The target is a phage tail protein from Pseudomonas.

Target sequence: MSAGTLIELDSEILKKGPFASGTVKSTIESRPDFESTRVIFRRISDSAIQIIGIMNDRHWEFIFKDNLTLGKYNIGAPEINNFIYVQTVQHDPDYDHVFIADPGSGGITVIKVDFVKGELEFDFKCTVTREGFPGTTTKTEGKVAVSGMQQTRQHPVHK

Starting minibinder: MKNDYKYELSLLEFDDGSLITVIVDKNGIVTFYNSNNQRISSDSEEFKEIYEIFIKLYEELKKKQ

The two are predicted to dock like this:
Amino acid sequence: MSAGTLIELDSEILKKGPFASGTVKSTIESRPDFESTRVIFRRISDSAIQIIGIMNDRHWEFIFKDNLTLGKYNIGAPEINNFIYVQTVQHDPDYDHVFIADPGSGGITVIKVDFVKGELEFDFKCTVTREGFPGTTTKTEGKVAVSGMQQTRQHPVHK
Amino acid sequence: MKNDYKYELSLLEFDDGSLITVIVDKNGIVTFYNSNNQRISSDSEEFKEIYEIFIKLYEELKKKQ
């Protein structure tokens, strides 16, 4: 395995953006519904696209490879890298609970995707499990529709 | 005043296009997820190899910021 590149997915972007347009909506079993219009949608490397939907102390984060096309993908497919729900718990000494989508528990349906125009729309249904707590699992389903993708400049060589 | 999450997320991208999600919690404990959304066991040889790569890159990145 060759040495690679480390890309920080810095928490500053959650506060300050830049923000894109769209929505991230979901139900999360036994928790209040999630609905966000404060979204991040950006290319973070040559191959990876990040979407974050932010709602107060809760957020969804998705990372996909940029070869994503229309149709269905299972959780665990190589095109779906991050599928994470995060909730800050004020009275917990760890503060954040991180929930990871379970491979094989469901998937997404990509309805619209054009990373040149910077548009993405998908539905999802899966379970997520709290990192470090394998008995803490919940069912989720949702819809994501985002546009205005931000490009990350990797290597500006043009003269 | 709470502007920070209690964890750090990073993405380790290799030359062959594989991606490893890196989660560092507030206690410095590192977790890796492979391209199939599976946790890489901390007891595995794969974890040790990736950890060594991650630490070198992380230290270089932080020193140059």

All structures and outcomes here are computed predictions, and none has been confirmed by experiment.

Round 1 changes the binder's Tyr7 to Leu and Leu12 to Ala. Tyr7, in a loop, hydrogen-bonds to the target's His59 and lies against its Val86, Asp96 and Val98, while Leu12, on the first strand, rests on target Leu6. The variant ranks far lower, and the starting design remains the template. The model cannot place it reliably. Both replacements remove side-chain bulk from the interface, so either could be responsible.

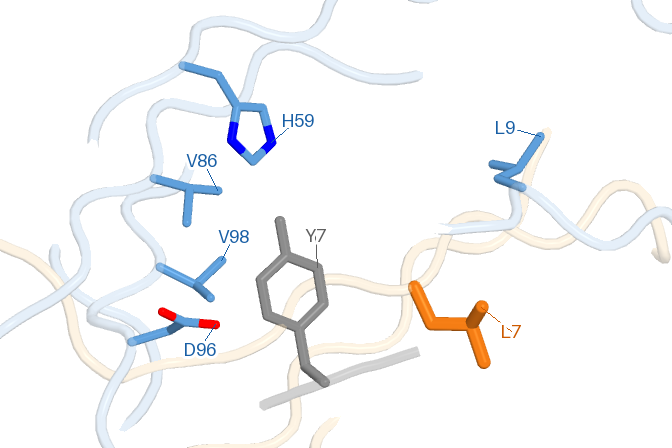
Tyr7 to Leu, overlaid on the template's pose, with the old side chain gray, the new one orange, and target residues including His59, Val86 and Val98 blue. Each close-up shows one of several predicted models, with close polar atoms joined by dashes; a bond that most other predictions lack is treated as absent in the text.

Round 2 combines Lys6 to Phe, Leu11 to Val, Asp15 to Lys and Tyr33 to Gly. On the target, Lys6 touches the Asp94 to Asp96 stretch, Leu11 pairs backbones with Ile7, Asp15 meets Ser2, and Tyr33 contacts Ile100 and hydrogen-bonds to Glu131. The calculation strongly disfavors the set, and no dependable pose emerges. Losing the tyrosine side chain and a positive charge beside the aspartates are both plausible costs.

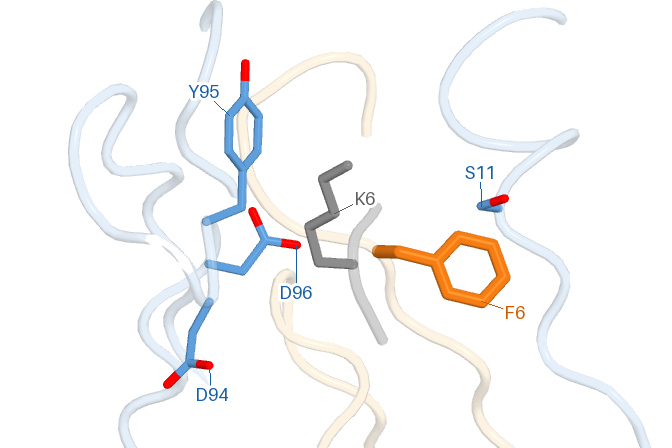
Lys6 to Phe, overlaid on the template's pose, near target Asp94, Tyr95 and Asp96.

Round 3 tries Lys6 to Ile, Leu9 to Glu, Glu13 to His and Leu57 to Ala. Lys6 lies by the target's aspartates, binder Leu9 pairs with target Leu9, and Glu13 hydrogen-bonds to the target's Thr5 backbone, Ser45 and Ser47. Leu57, in the helix, covers target Gly4 and Leu6. By the model, this variant is much less likely to bind, and its position is uncertain. One suspect is the new charge at position 9, beside a greasy target leucine.

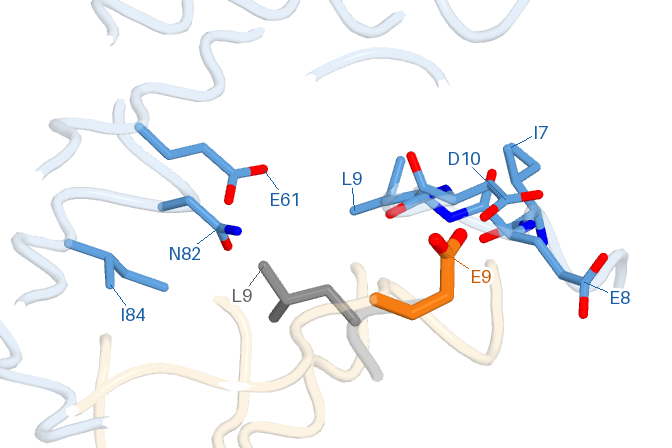
Leu9 to Glu, overlaid on the template's pose, near target Leu9, Glu61 and Ile84.

Round 4 takes Gly17 to Gln and Ile23 to Val, both on the second strand. The backbone of Gly17 hydrogen-bonds to target Lys65, and Ile23 only grazes target Val98 and Ile100. The pair is computed to be very unfavorable, with no trustworthy placement. Glycine may allow a backbone shape that glutamine resists, though the replacements are not tested apart.

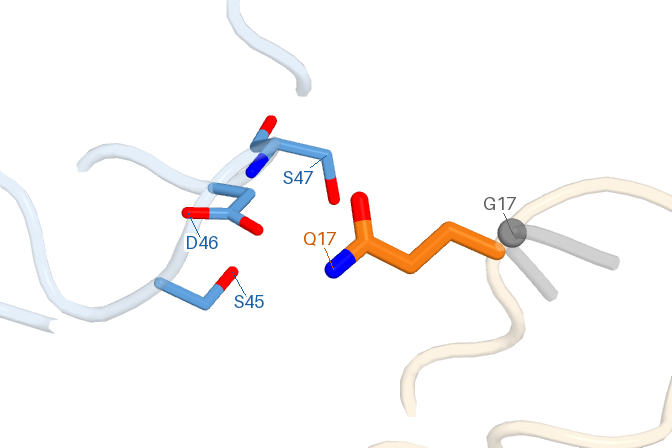
Gly17 to Gln, overlaid on the template's pose, near target Ser45, Asp46 and Ser47.

In round 5, the replacements are Lys6 to Arg, beside target Asp94 to Asp96, and Ile23 to Arg, at the edge of target Val98 and Ile100. The result ranks lower and has no reliable pose. Position 6 keeps its charge, while position 23 brings a long charged side chain toward a nonpolar patch, which may be the poorer match.

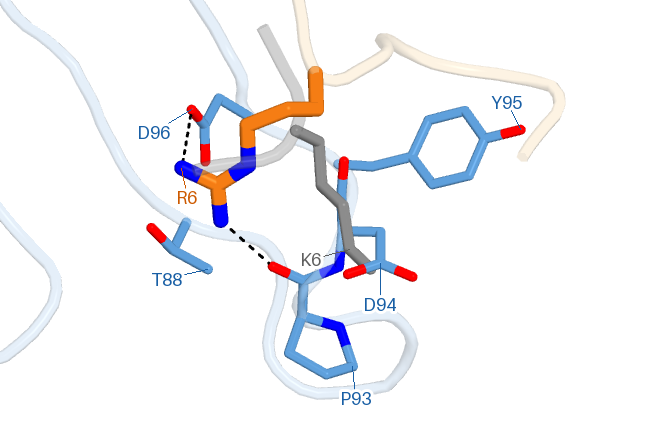
Lys6 to Arg near target Asp94, Tyr95 and Asp96.

Round 6 brings Lys2 to Trp, Leu11 to Trp, Glu13 to Tyr and Tyr58 to Leu. Lys2 has no lasting target contact, Leu11 and Glu13 pair with the target strand at Ile7 and Thr5, and Tyr58 rests on target Leu6. The calculation disfavors this variant and leaves its placement unresolved. Large rings at 11 and 13 might crowd the strand pairing.

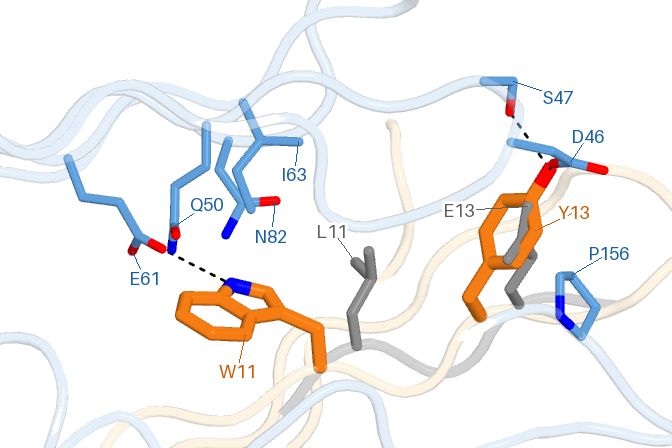
Leu11 to Trp and Glu13 to Tyr near target Ser47, Ile63 and Asn82.

Round 7 pairs Phe14 to Leu with Asn36 to His. Phe14, on the first strand, touches target Met1 and Ser2, and Asn36, in a loop, hydrogen-bonds to the backbone of target Gly76. This design ranks higher and becomes the template. His36 keeps the hydrogen bond, Leu14 just brushes target Ala3 and Gly4, and binder Leu19 gains a backbone hydrogen bond to target Asn81. The binder may be seated a little better, but neither replacement can be credited alone.

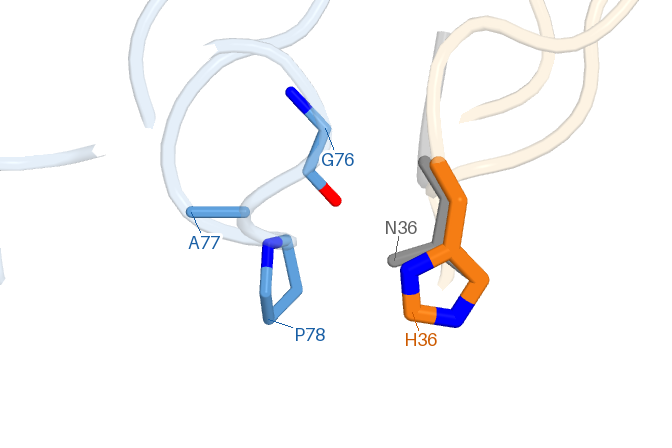
Asn36 to His beside target Gly76, Ala77 and Pro78.

Round 8 changes Leu14 to Val, at the fringe of target Ala3 and Gly4, and Leu61 to Phe, where the helix meets target Glu8. The model rates the variant less likely to bind. Both new residues keep the same partners, and His36 even adds contact with target Pro78, so the contacts do not explain the drop.

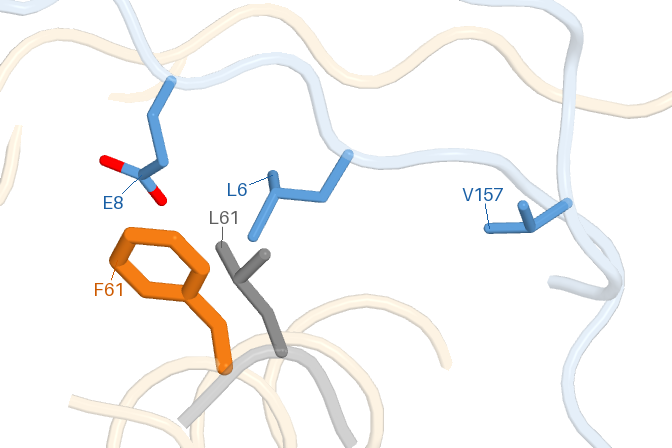
Leu61 to Phe near target Leu6, Glu8 and Val157.

Round 9 makes Ser35 to Gly and Phe54 to Met. Ser35 lightly touches the target loop around Gly76 to Ile80, and Phe54, in the helix, sits on target Leu6. The combination is computed to be unfavorable. Met54 still reaches Leu6, but binder Ser10 no longer does. Giving up a rigid ring could loosen the packing there, and glycine could make its loop floppier.

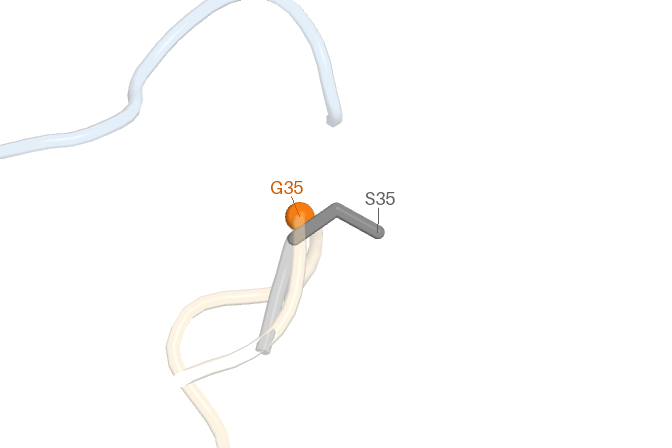
Ser35 to Gly, with no target residue close enough to draw.

Round 10 tests Phe54 to Tyr and Leu61 to Met, helix positions that touch target Leu6 and Glu8 respectively. The ranking is essentially unchanged, and the template stays. Tyr54 holds on to Leu6, Met61 reaches both Leu6 and Glu8, and binder Tyr5 meets target His59. Binder Ser10 and Leu12 lose Leu6, however, so gains and losses may cancel.

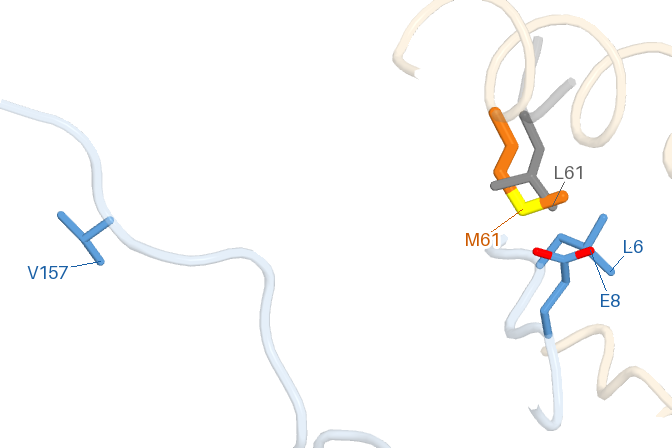
Leu61 to Met near target Leu6, Glu8 and Val157.

Round 11 introduces Leu9 to Phe and Lys56 to Asp. Binder Leu9 pairs backbones with target Leu9 and leans against it, while Lys56, in the helix, has no consistent partner. The calculation favors this design, making it the new template. Phe9 preserves the pairing and extends to target Ile84 and Val98. Asp56 forms a salt bridge with target Lys159, and neighboring Leu57 picks up target Val157, His158 and Lys159. A better-filled hydrophobic patch and a complementary charge could each contribute.

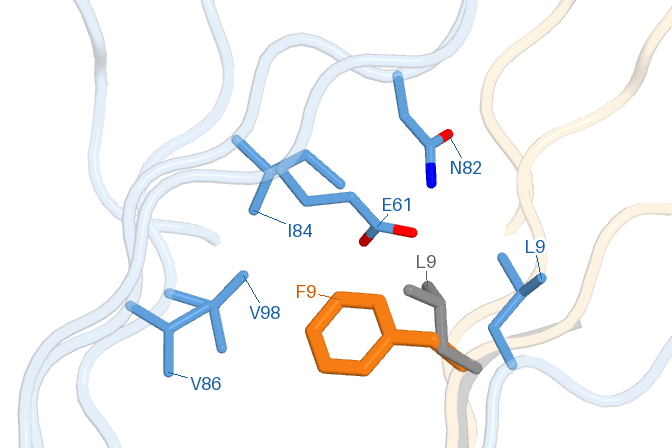
Leu9 to Phe among target Leu9, Ile84, Val86 and Val98.

Round 12 combines Lys6 to Arg, Ser10 to Gln, Glu13 to Asp and Tyr33 to Leu. In this template, Lys6 contacts target Pro93 to Asp96, with a salt bridge to Asp96. Ser10 touches target Leu6, Glu13 hydrogen-bonds to target Ser45 and Ser47, and Tyr33 to target Glu131. The variant ranks much lower. Gln10 adds contact with target Glu8, but Arg6 lacks the salt bridge, the shorter Asp13 misses both serines, and Leu33 keeps only target Ile100. These lost polar contacts probably outweigh the added packing.

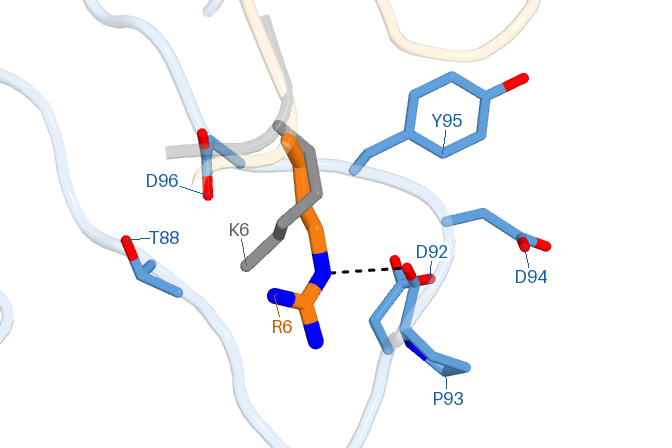
Lys6 to Arg beside target Pro93, Asp94 and Asp96.

Round 13 takes Leu12 to Ala and Asp56 to Asn. Leu12 covers target Leu6, and Asp56 pairs with target Lys159. The outcome is computed to be strongly unfavorable, and the model settles on no pose. Asparagine cannot form the salt bridge, but Ala12 also appeared in round 1, which suggests that the leucine matters without proving it.

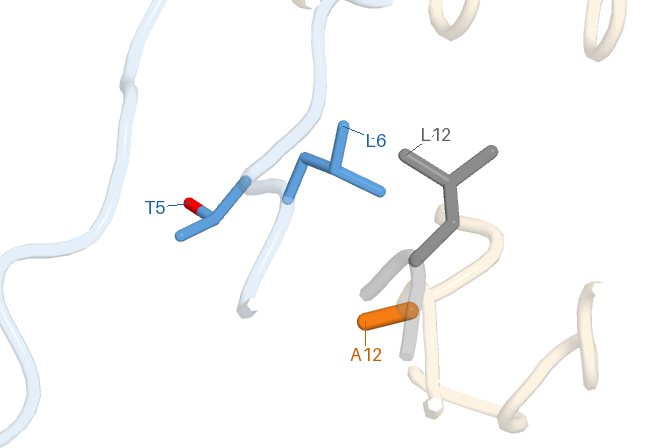
Leu12 to Ala, overlaid on the template's pose, near target Thr5 and Leu6.

Round 14 tries Arg39 to Met and Leu61 to Glu. Arg39, in a loop, makes a salt bridge with target Glu131, and Leu61 lies against target Glu8 and Val157. By the model, binding becomes far less likely. Neither new residue keeps a stable contact. Tyr33 also loses its hydrogen bond to Glu131, and Leu57 slips off target Val157 and His158. A new salt bridge between Lys26 and target Asp94 does not make up for this. Methionine cannot pair with the target's charge, and Glu61 is probably repelled by target Glu8.

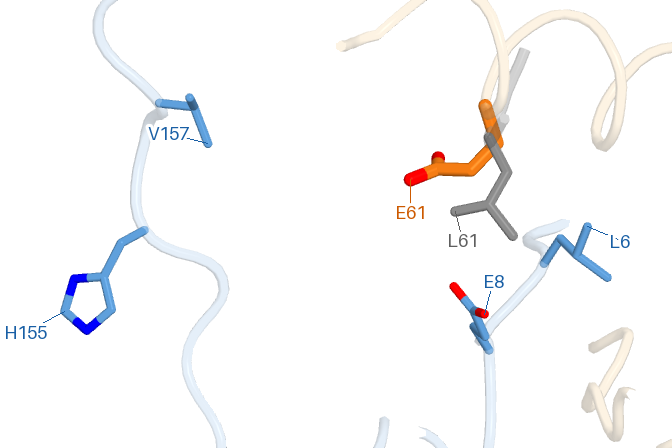
Leu61 to Glu near target Glu8 and Val157.

Round 15 changes Asp4 to Glu and Tyr33 to Ile. Asp4, in a loop, hydrogen-bonds through its backbone to target Thr88, and Tyr33 engages target Ile100 and Glu131. The calculation heavily disfavors the pair. Glu4 merely grazes target Lys15, Ile33 retains only Ile100, and Phe9 loses target Val98. Like Gly and Leu before it, Ile has no hydroxyl to offer Glu131, a likely cost, although position 33 never changes alone.

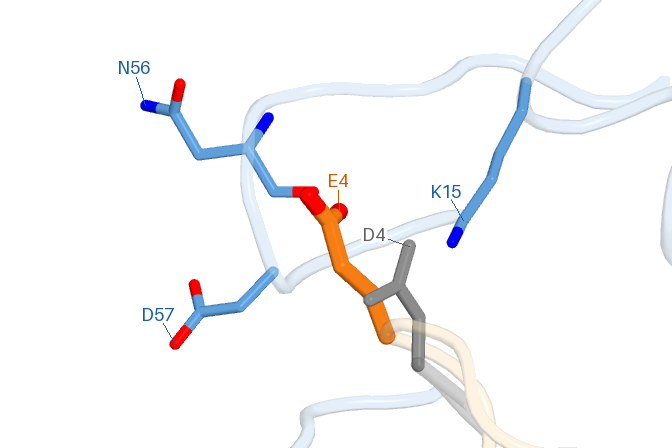
Asp4 to Glu near target Lys15, Asn56 and Asp57.

Round 16 brings Tyr7 to Thr, Ser10 to Phe, Lys26 to Pro and Thr31 to Ala. Tyr7 now touches target Val98, and Ser10 target Leu6. Lys26, in a loop, skims target Asp94 and Tyr95, as Thr31, on the third strand, does target Glu131. The design ranks higher and takes over as the template. Thr7 hydrogen-bonds to the backbone of target Asp96, Phe10 spreads across target Leu6, Ile7 and Glu8, Pro26 meets Tyr95, and Ala31 fits against Glu131. Tyr58 loses Leu6, but the broader packing elsewhere may compensate. The credit is shared, though the result shows that position 7 need not be aromatic.

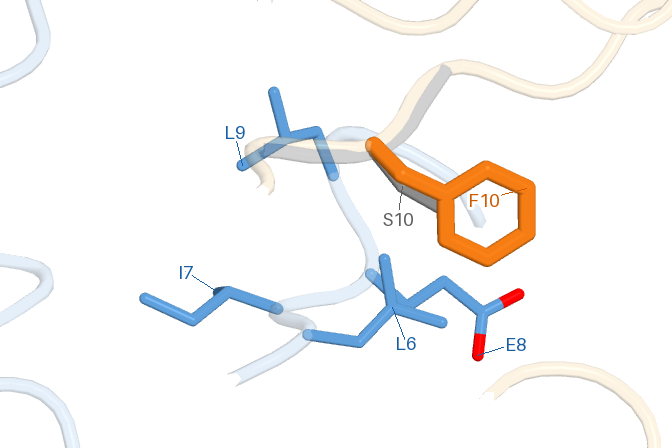
Ser10 to Phe beside target Leu6, Ile7 and Glu8.

Round 17 makes Leu19 to Phe and Ile29 to Glu. Leu19, on the second strand, touches target Lys65 and Asn81 and has a backbone hydrogen bond to the latter, while Ile29 has no regular partner. The variant ranks about level with the template, which is kept. Phe19 adds target Ser47 and Ala48 but loses the hydrogen bond, perhaps an even trade, and Glu29 stays out of contact.

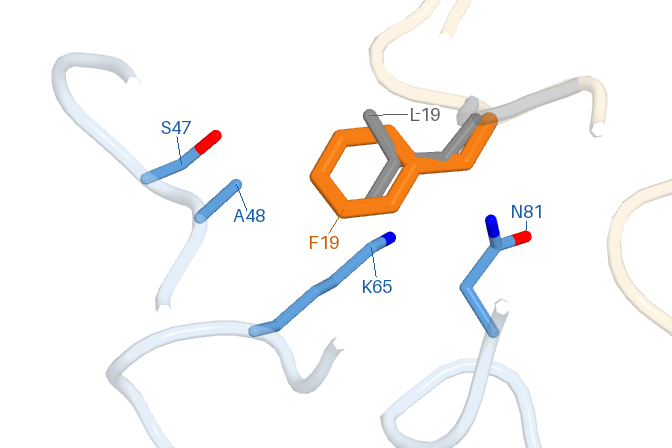
Leu19 to Phe among target Ser47, Ala48, Lys65 and Asn81.

The best design is the one from round 16, which also carries the replacements from rounds 7 and 11. It ranks far above the start, with a confidently predicted interface.

Final sequence: MKNDYKTEFFLLELDDGSLITVIVDPNGIVAFYNSHNQRISSDSEEFKEIYEIFIDLYEELKKKQ

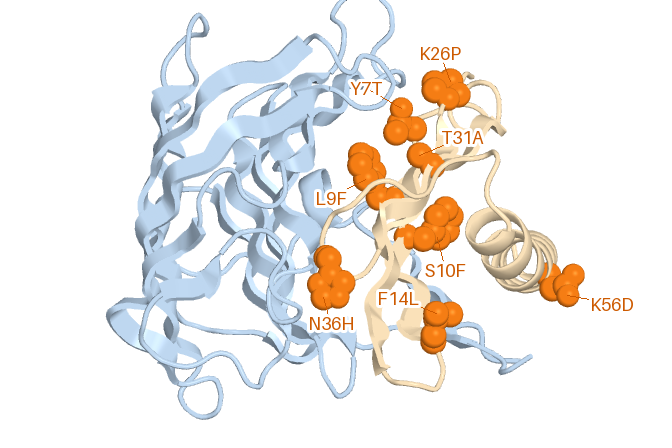
The final complex, with the target pale blue, the binder pale orange, and side chains that differ from the start as orange spheres.

The predictions favor a binder whose first strand pairs with target Thr5, Ile7 and Leu9 through positions 13, 11 and 9, with hydrophobic side chains around that pairing. Phe9 reaches the target's Leu9, Val86 and Val98, while Phe10, Leu12, Phe54 and Leu57 cover its Leu6. Leu57 and Leu61 extend the packing to target Val157, and Met appears tolerated at 61.

Around this core, the model prefers specific polar partners: Tyr33 and Arg39 for target Glu131, the full reach of Glu13 for Ser47, Thr7 for the Asp96 backbone, and His36 for the Gly76 backbone. Lys6 and Gly17 also look worth keeping. Asp56 is a less certain contributor, since its salt bridge is absent from the final model.

The calculations argue against acidic residues at 9 or 61, alanine at 12, and losing the hydroxyl at 33 or the charge at 39. Every round changes several residues, so each of these preferences is an inference from combined replacements.